# Fitting a nanobody to a DUF1508 domain-containing protein

The surface covered by this nanobody consists of two helical stretches of a DUF1508 domain-containing protein and the loops beside them. The helices present a mix of small and long polar side chains, while the loops add prolines and a phenylalanine.

Target sequence: MASKYKLFKGTDGQYYFSLTAENGERILQSEGYLQKAGAQNGIQSCRAHSPVDWNYKQHQSLSGFWFTLTAVNGQVIGRSEMYVSAAGRDNGIAAVKRCGPFAPVEDLTPASAY

Starting nanobody: DVQLVESGGGLVQAGGSLRVSCAASGRTFSINTMGWFRQAPGKEREFVAAIRWSDGSTYYADSVKGRFTISRDSAKNTVYLQMNSLKPEDTAVYYCAALVVTIDSDTGAITADVYWGQGTQVTVSS

Computed backbone of the complex, before any changes:
Amino acid sequence: MASKYKLFKGTDGQYYFSLTAENGERILQSEGYLQKAGAQNGIQSCRAHSPVDWNYKQHQSLSGFWFTLTAVNGQVIGRSEMYVSAAGRDNGIAAVKRCGPFAPVEDLTPASAY
Amino acid sequence: DVQLVESGGGLVQAGGSLRVSCAASGRTFSINTMGWFRQAPGKEREFVAAIRWSDGSTYYADSVKGRFTISRDSAKNTVYLQMNSLKPEDTAVYYCAALVVTIDSDTGAITADVYWGQGTQVTVSS
Repeated sequence: MASKYKLFKGTDGQYYFSLTAENGERILQSEGYLQKAGAQNGIQSCRAHSPVDWNYKQHQSLSGFWFTLTAVNGQVIGRSEMYVSAAGRDNGIAAVKRCGPFAPVEDLTPASAY
Repeated sequence: DVQLVESGGGLVQAGGSLRVSCAASGRTFSINTMGWFRQAPGKEREFVAAIRWSDGSTYYADSVKGRFTISRDSAKNTVYLQMNSLKPEDTAVYYCAALVVTIDSDTGAITADVYWGQGTQVTVSS
């Protein structure tokens, strides 16, 4: 299974992207965007920022471990799932670095009614 | 536009070594990252290795770590993949990829385009 960006419209009417690894696991999830173009720009930002270690912020709490990928202007590009360990979080970061620059986009948003 | 041309593929016995190259031409000044993917018959294209152009940082698939080395010659806009300790499982068409990133200085808008080469065949005999 190849890695993909999935561009989709949520039930709230907003547009999102997610990045999936080669095993189909979601490794990064965007915020919601009011317009499709915003989510498309988010994918472009993810490609550009994903290769660079210092764009990742590592987090932990009593609920587990996660990371965010941030743009140079401080905006959050996307957030990982919750991991049970720091090692899992680190593997997730490695996956985003591997997949983010080159993954093709699967556009799942509603097109025309046809 | 960026054009990518792979070369250096061929037939090699297991345990052997091979080096493939990918030369980029066209609008190459905005190359952000270059990498290698491979596709065996009947399988999906899989990530092999990548190198970030600005600082030379490298990333490898687990299946090739310690055996393959990605490197670059930025003056020639060329990326290399040195493949050592080759196994029959490494048999595939190897594709070069380039991520080209531009940022509009006025708006901050990012354009990130991916370009692919035509591939070069690597065959590892047992």

Residues are numbered sequentially along each chain, rather than by an antibody scheme. Every structure and binding change here is computed, not measured. Each variant is built from the best design so far, called the reference, and compared with it.

## R52F, I110Y and V114F

The predicted binding outlook for R52F, I110Y and V114F together is strongly negative. In the reference, binder Arg52 rests against target Pro51 and Val52, binder Ile110 against target Ser45, and binder Val114 against target Arg47 and Phe102. Three new aromatic rings may crowd these sites, but the variant yields no reliable complex to inspect.

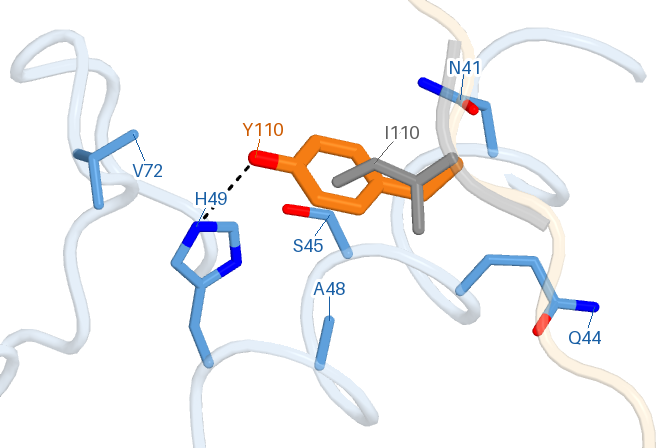
I110Y near target Gln44, Ser45, Ala48 and His49, with the old side chain gray, the new one orange and target residues blue. These views use one predicted model apiece and draw its polar contacts as dashes; the text counts only contacts that most of the models share.

## Y59P

By the model's reckoning, the Y59P variant is a weaker binder than the reference. Tyr59, in the binder's CDR2 loop, hydrogen-bonds to the target's Pro51 backbone and leans on its Lys97. Proline lacks that reach and constrains the backbone, either of which could explain why the nanobody's placement becomes uncertain.

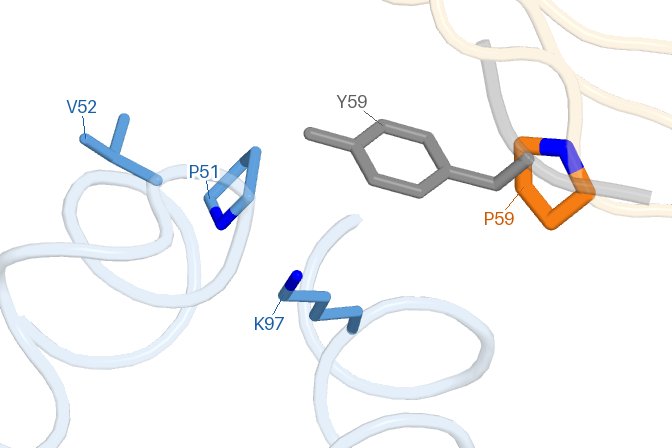
Y59P beside target Pro51, Val52 and Lys97.

## G35K and R52F

The combined G35K and R52F change is predicted to hurt binding badly. Binder Gly35 lies at the edge of target Phe102, where a long, charged lysine may not fit, and R52F again alters the contact with target Pro51 and Val52. No dependable complex emerges, and neither replacement can be blamed alone.

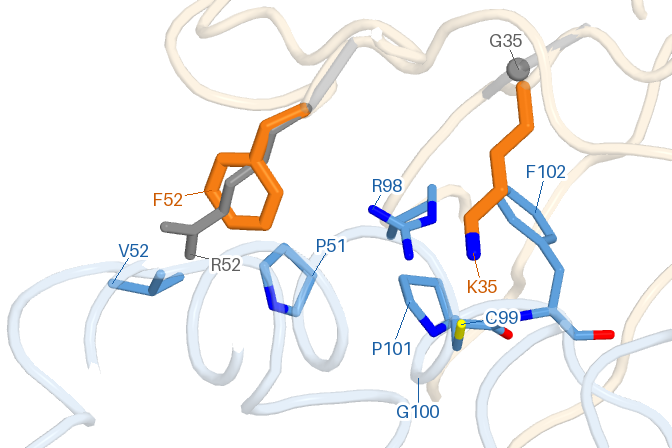
G35K and R52F, laid onto the reference pose, near target Pro51, Val52, Pro101 and Phe102.

## I110G

Relative to the reference, I110G is expected to bind far worse. Glycine removes the CDR3 side chain that meets target Ser45 and gives the loop more freedom to move. Either effect might matter, though the model cannot place this variant with confidence.

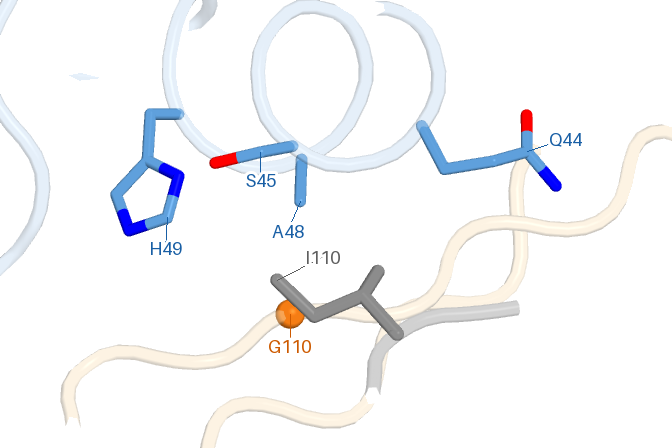
I110G with target Gln44, Ser45, Ala48 and His49.

## I31V, T33A and V101I

For I31V, T33A and V101I, the computed outlook is strongly negative. Binder Ile31 has no lasting target contact, but binder Thr33 meets target Phe102 and binder Val101 meets target Ala48. Shrinking one contact residue while enlarging another may spoil the fit. The bound arrangement is too uncertain to tell, and the starting design remains the reference.

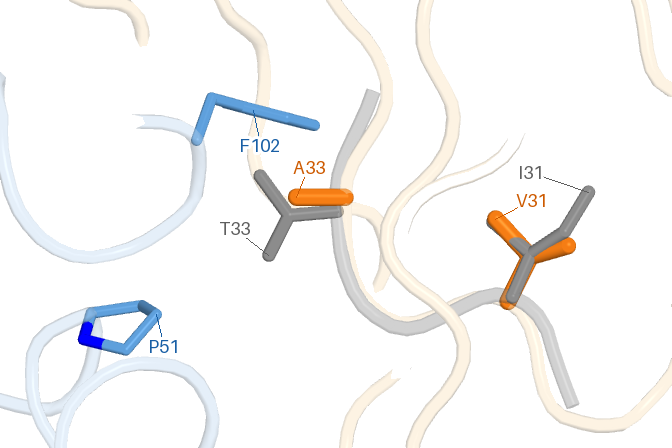
T33A and I31V, shown with target Pro51 and Phe102.

## F29S and R52N

The model rates the variant with F29S and R52N a stronger binder than the reference. Binder position 29 makes no steady target contact before or after, and the new Asn52 only grazes target Pro51 and Val52, where arginine sat closely. Binder Glu44 also loses touch with target Ala2, as does binder Ile110 with target Ser45. These contacts do not explain the gain. Both replacements carry forward into the new reference.

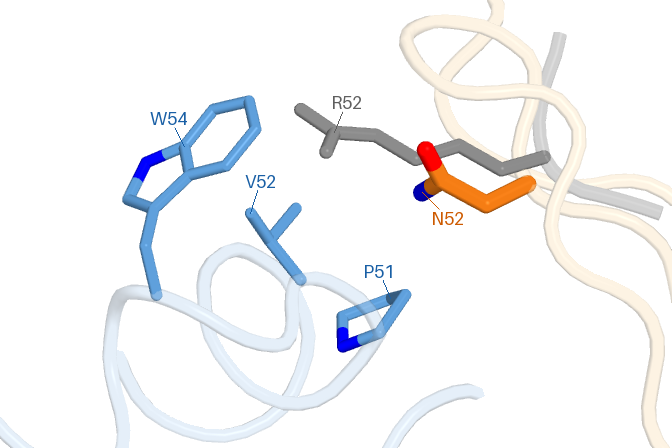
R52N near target Pro51, Val52 and Trp54.

## L99I

The L99I change hurts predicted binding severely. Leu99, in CDR3, nestles against target Arg47, Pro101 and Phe102. Isoleucine is the same size and also hydrophobic, but branches closer to the backbone. The model finds no convincing complex with it, suggesting that shape matters here as well as hydrophobicity.

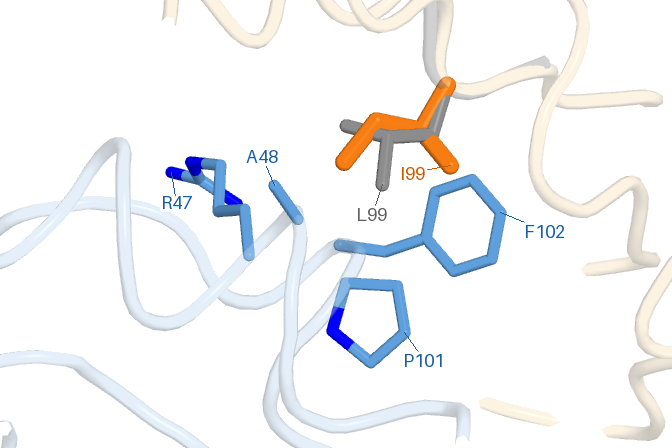
L99I among target Arg47, Ala48, Pro101 and Phe102.

## L99E

Compared with the reference, L99E is predicted to bind much worse. Glutamate might look like a partner for target Arg47, but it would also have to lie against the nonpolar rings of target Pro101 and Phe102. Burying a charge there is probably costly, and no trustworthy binding geometry appears.

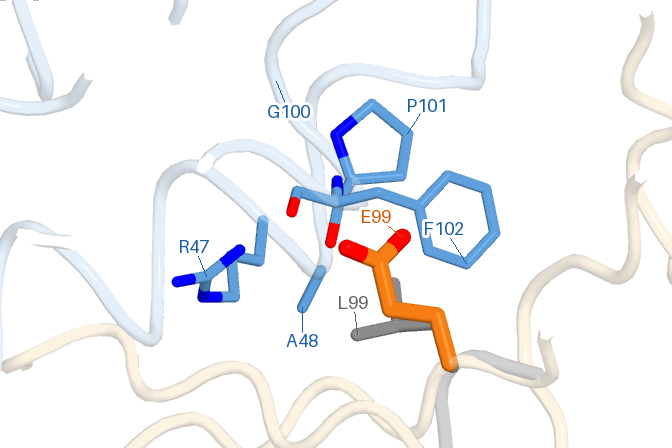
L99E, laid onto the reference pose, with target Arg47, Pro101 and Phe102.

## N52R and S54T

The modelled outlook for N52R with S54T is negative. The restored binder arginine lies against target Pro51 and Val52 and hydrogen-bonds to that proline's backbone, while binder position 54 still has no steady contact. The added interactions do not account for the loss, a reminder that more contact need not mean a better design. The reference keeps Asn52.

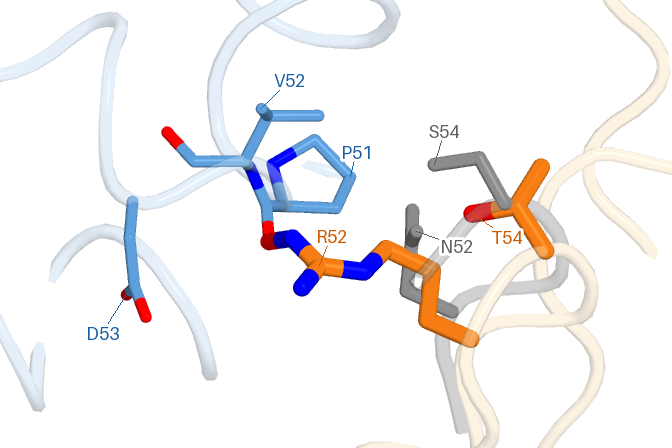
N52R and S54T, shown with target Pro51, Val52 and Asp53.

## A50I, Y59H and A112K

By the model's reckoning, combining A50I, Y59H and A112K gives a far weaker binder. Binder Ala112 sits against target Gln44 and Arg47, with a backbone hydrogen bond to the glutamine, so lysine could bring crowding and charge repulsion. However, binder Ala50 borders target Phe102, and binder Tyr59 engages target Pro51 and Lys97. Without a reliable complex, the cause stays open.

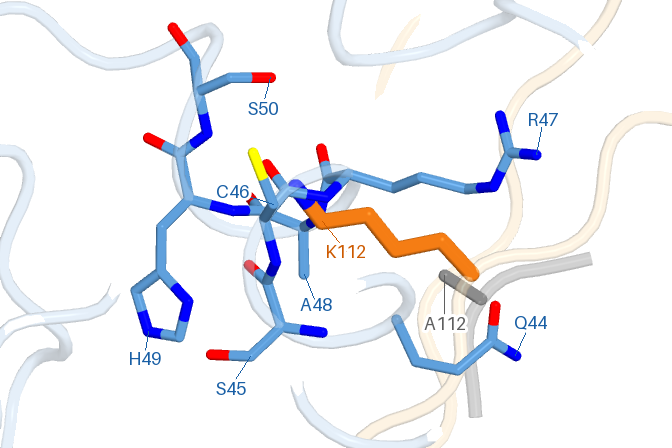
A112K, laid onto the reference pose, near target Gln44, Arg47 and Ala48.

## D55W and V101I

The D55W and V101I pair is computed to hurt binding greatly. The binder's new tryptophan reaches target Trp54, where aspartate had no steady partner, and its Ile101 keeps valine's contact with target Ala48. Nothing in these contacts explains the drop. V101I has now appeared in two poor variants, though never alone.

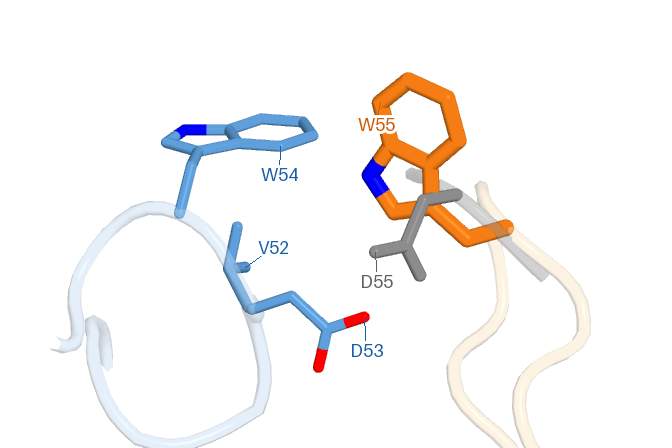
D55W beside target Val52, Asp53 and Trp54.

## S54N and L99N

Relative to the reference, S54N with L99N is expected to bind far worse. Binder position 54 remains out of steady contact. Binder Asn99 hydrogen-bonds to the target's Arg47 backbone and still meets its Pro101, but gives up leucine's packing against target Arg47 and Phe102. The polar bond seems a poor trade for that coverage.

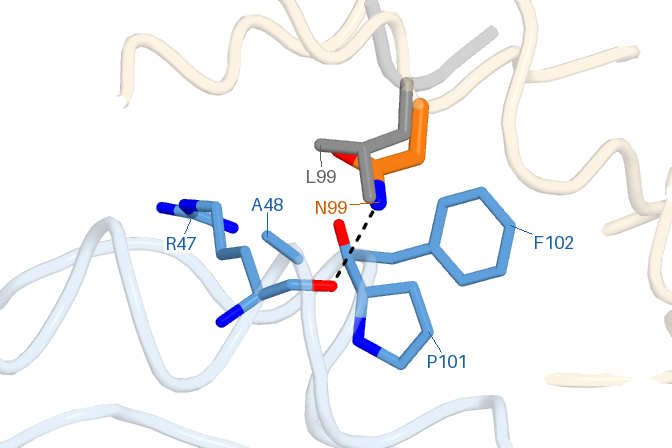
L99N with target Arg47, Ala48, Pro101 and Phe102.

## T33V

The predicted outlook for T33V is positive. In CDR1, valine swaps threonine's hydroxyl for a methyl group while keeping nearly the same shape. Threonine rested only on target Phe102, whereas valine also reaches target Pro51 and Pro101, and binder Asn52 gains a hydrogen bond to the target's Pro51 backbone. A fully nonpolar side chain plausibly suits this cluster of rings better. This variant becomes the reference.

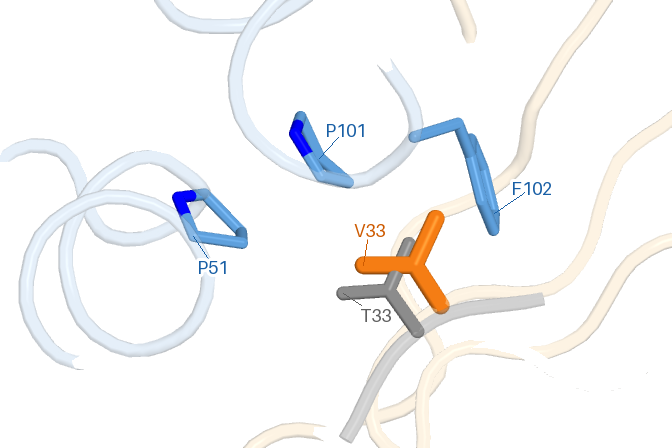
T33V among target Pro51, Pro101 and Phe102.

## Y59K, I110A and T111S

The model judges the Y59K, I110A and T111S variant weaker than the reference. Binder Lys59 still meets target Lys97, now pairing like charges. Binder Ala110 settles against target Ser45, and binder position 111 loses its faint touch with target Gln44. Elsewhere, contacts form with target Ala2 and Ala48, but binder Val33 slips off target Pro101. Repulsion and that lost packing may outweigh the additions.

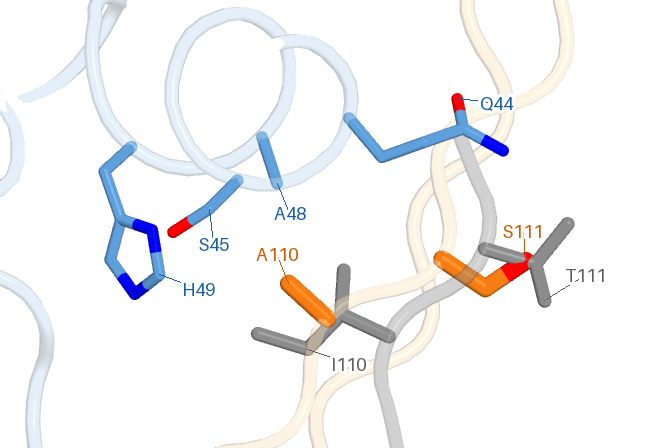
I110A and T111S near target Gln44, Ser45, Ala48 and His49.

## L99V

The L99V change sharply reduces predicted binding. The shorter valine keeps target Pro101 and Phe102 but no longer reaches target Arg47, and binder Ala112 loses its packing against target Gln44. Together with L99I, this suggests that a side chain branched next to the backbone cannot fill the site as leucine does.

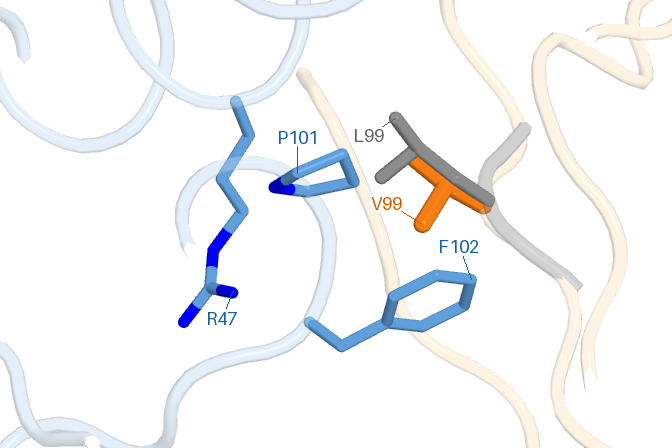
L99V with target Arg47, Pro101 and Phe102.

## L99Q and V114I

Against the reference, L99Q with V114I is predicted to bind worse. Binder Gln99 keeps leucine's partners and hydrogen-bonds to the backbones of target Arg47 and Pro101, while binder Asn32 gains a bond to the target's Ala48 backbone. Binder Ile114 meets target Phe102 but not Arg47, and binder Ala112 loses packing against target Gln44. The cost of burying a polar amide may exceed what the bonds return. Neither replacement is kept.

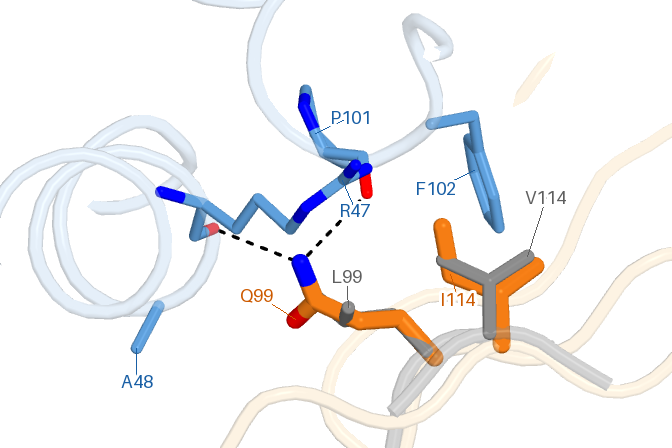
L99Q and V114I with target Arg47, Ala48, Pro101 and Phe102.

## N52E, A98L and L99D

For N52E, A98L and L99D together, the computed outlook is strongly negative. They replace the binder asparagine bonded to target Pro51, enlarge a binder alanine bordering target Phe102, and put a charge in leucine's place. The model cannot settle on a complex. Losing binder Leu99 is a plausible cause, although this variant does not isolate it.

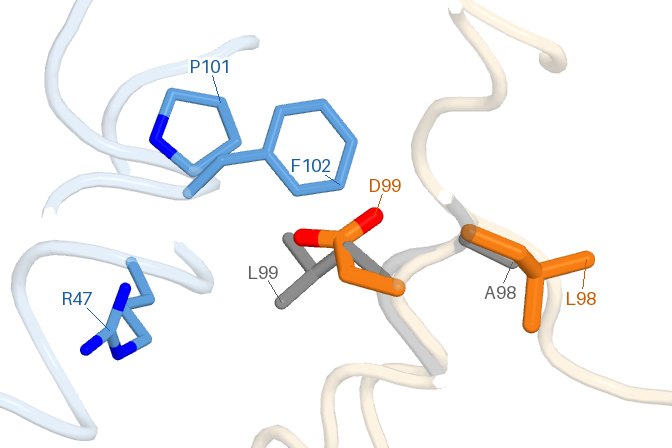
L99D and A98L, laid onto the reference pose, near target Arg47, Pro101 and Phe102.

## N32R, I110L and V114I

By the model's reckoning, the N32R, I110L and V114I variant is a stronger binder than the reference. Binder Leu110 lies against target Ala48 and His49, which isoleucine only brushed, and binder Ile114 holds both target Arg47 and Phe102 with a larger side chain. Binder Arg32 has no steady contact, where asparagine grazed target Ala48 and Pro51, and binder Ala112 loses packing against target Gln44.

Closer nonpolar packing along CDR3 is a reasonable explanation, but no single replacement can take the credit. All three enter the reference.

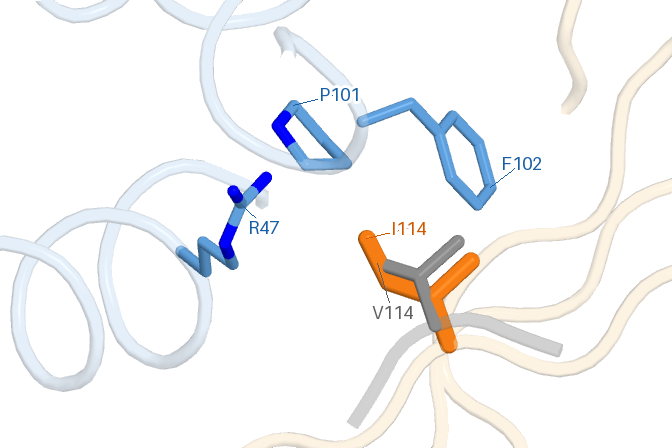
V114I beside target Arg47, Pro101 and Phe102.

## Y59F

Relative to the reference, Y59F is expected to bind about the same. By now, binder Tyr59 rests along target Lys97 and Arg98 without its earlier hydrogen bond, and phenylalanine preserves both contacts. The hydroxyl appears dispensable in this setting. The reference keeps tyrosine.

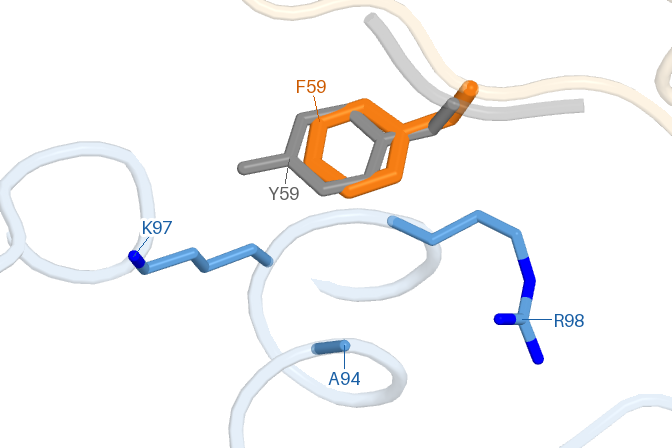
Y59F with target Ala94, Lys97 and Arg98.

## The final design

The best design carries F29S, N32R, T33V, R52N, I110L and V114I. It is predicted to bind far better than the starting nanobody, and its interface is modelled with confidence.

Final sequence: DVQLVESGGGLVQAGGSLRVSCAASGRTSSIRVMGWFRQAPGKEREFVAAINWSDGSTYYADSVKGRFTISRDSAKNTVYLQMNSLKPEDTAVYYCAALVVTIDSDTGALTADIYWGQGTQVTVSS

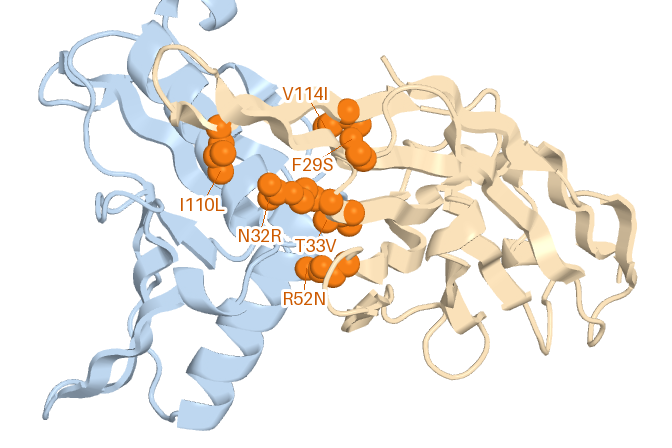
The final complex, with the target pale blue, the binder pale orange and side chains that differ from the start as orange spheres.

## What this target wants from a binder

The predictions favor a closely fitted nonpolar surface around target Phe102, supplied by binder Val33, Phe37, Ala97, Leu99 and Ile114. The clearest preferences are valine over threonine at binder position 33, and leucine at 99, where it spans target Arg47, Pro101 and Phe102.

Around that core, binder Val101, Leu110 and Ala112 cover the target helix from Arg47 to His49 with aliphatic side chains. Binder Phe47 and Tyr59 cover the other helix, with either tyrosine or phenylalanine serving at 59. Binder Asn52 adds a compact hydrogen-bonding side chain at the target's Pro51 backbone.

The predictions argue against polar, charged or beta-branched residues at binder position 99, proline at 59 and glycine at 110. Bulky replacements at 35, 52 and 112 also fare poorly, though only in combinations. Extra hydrogen bonds do not appear to compensate for disturbing the nonpolar core.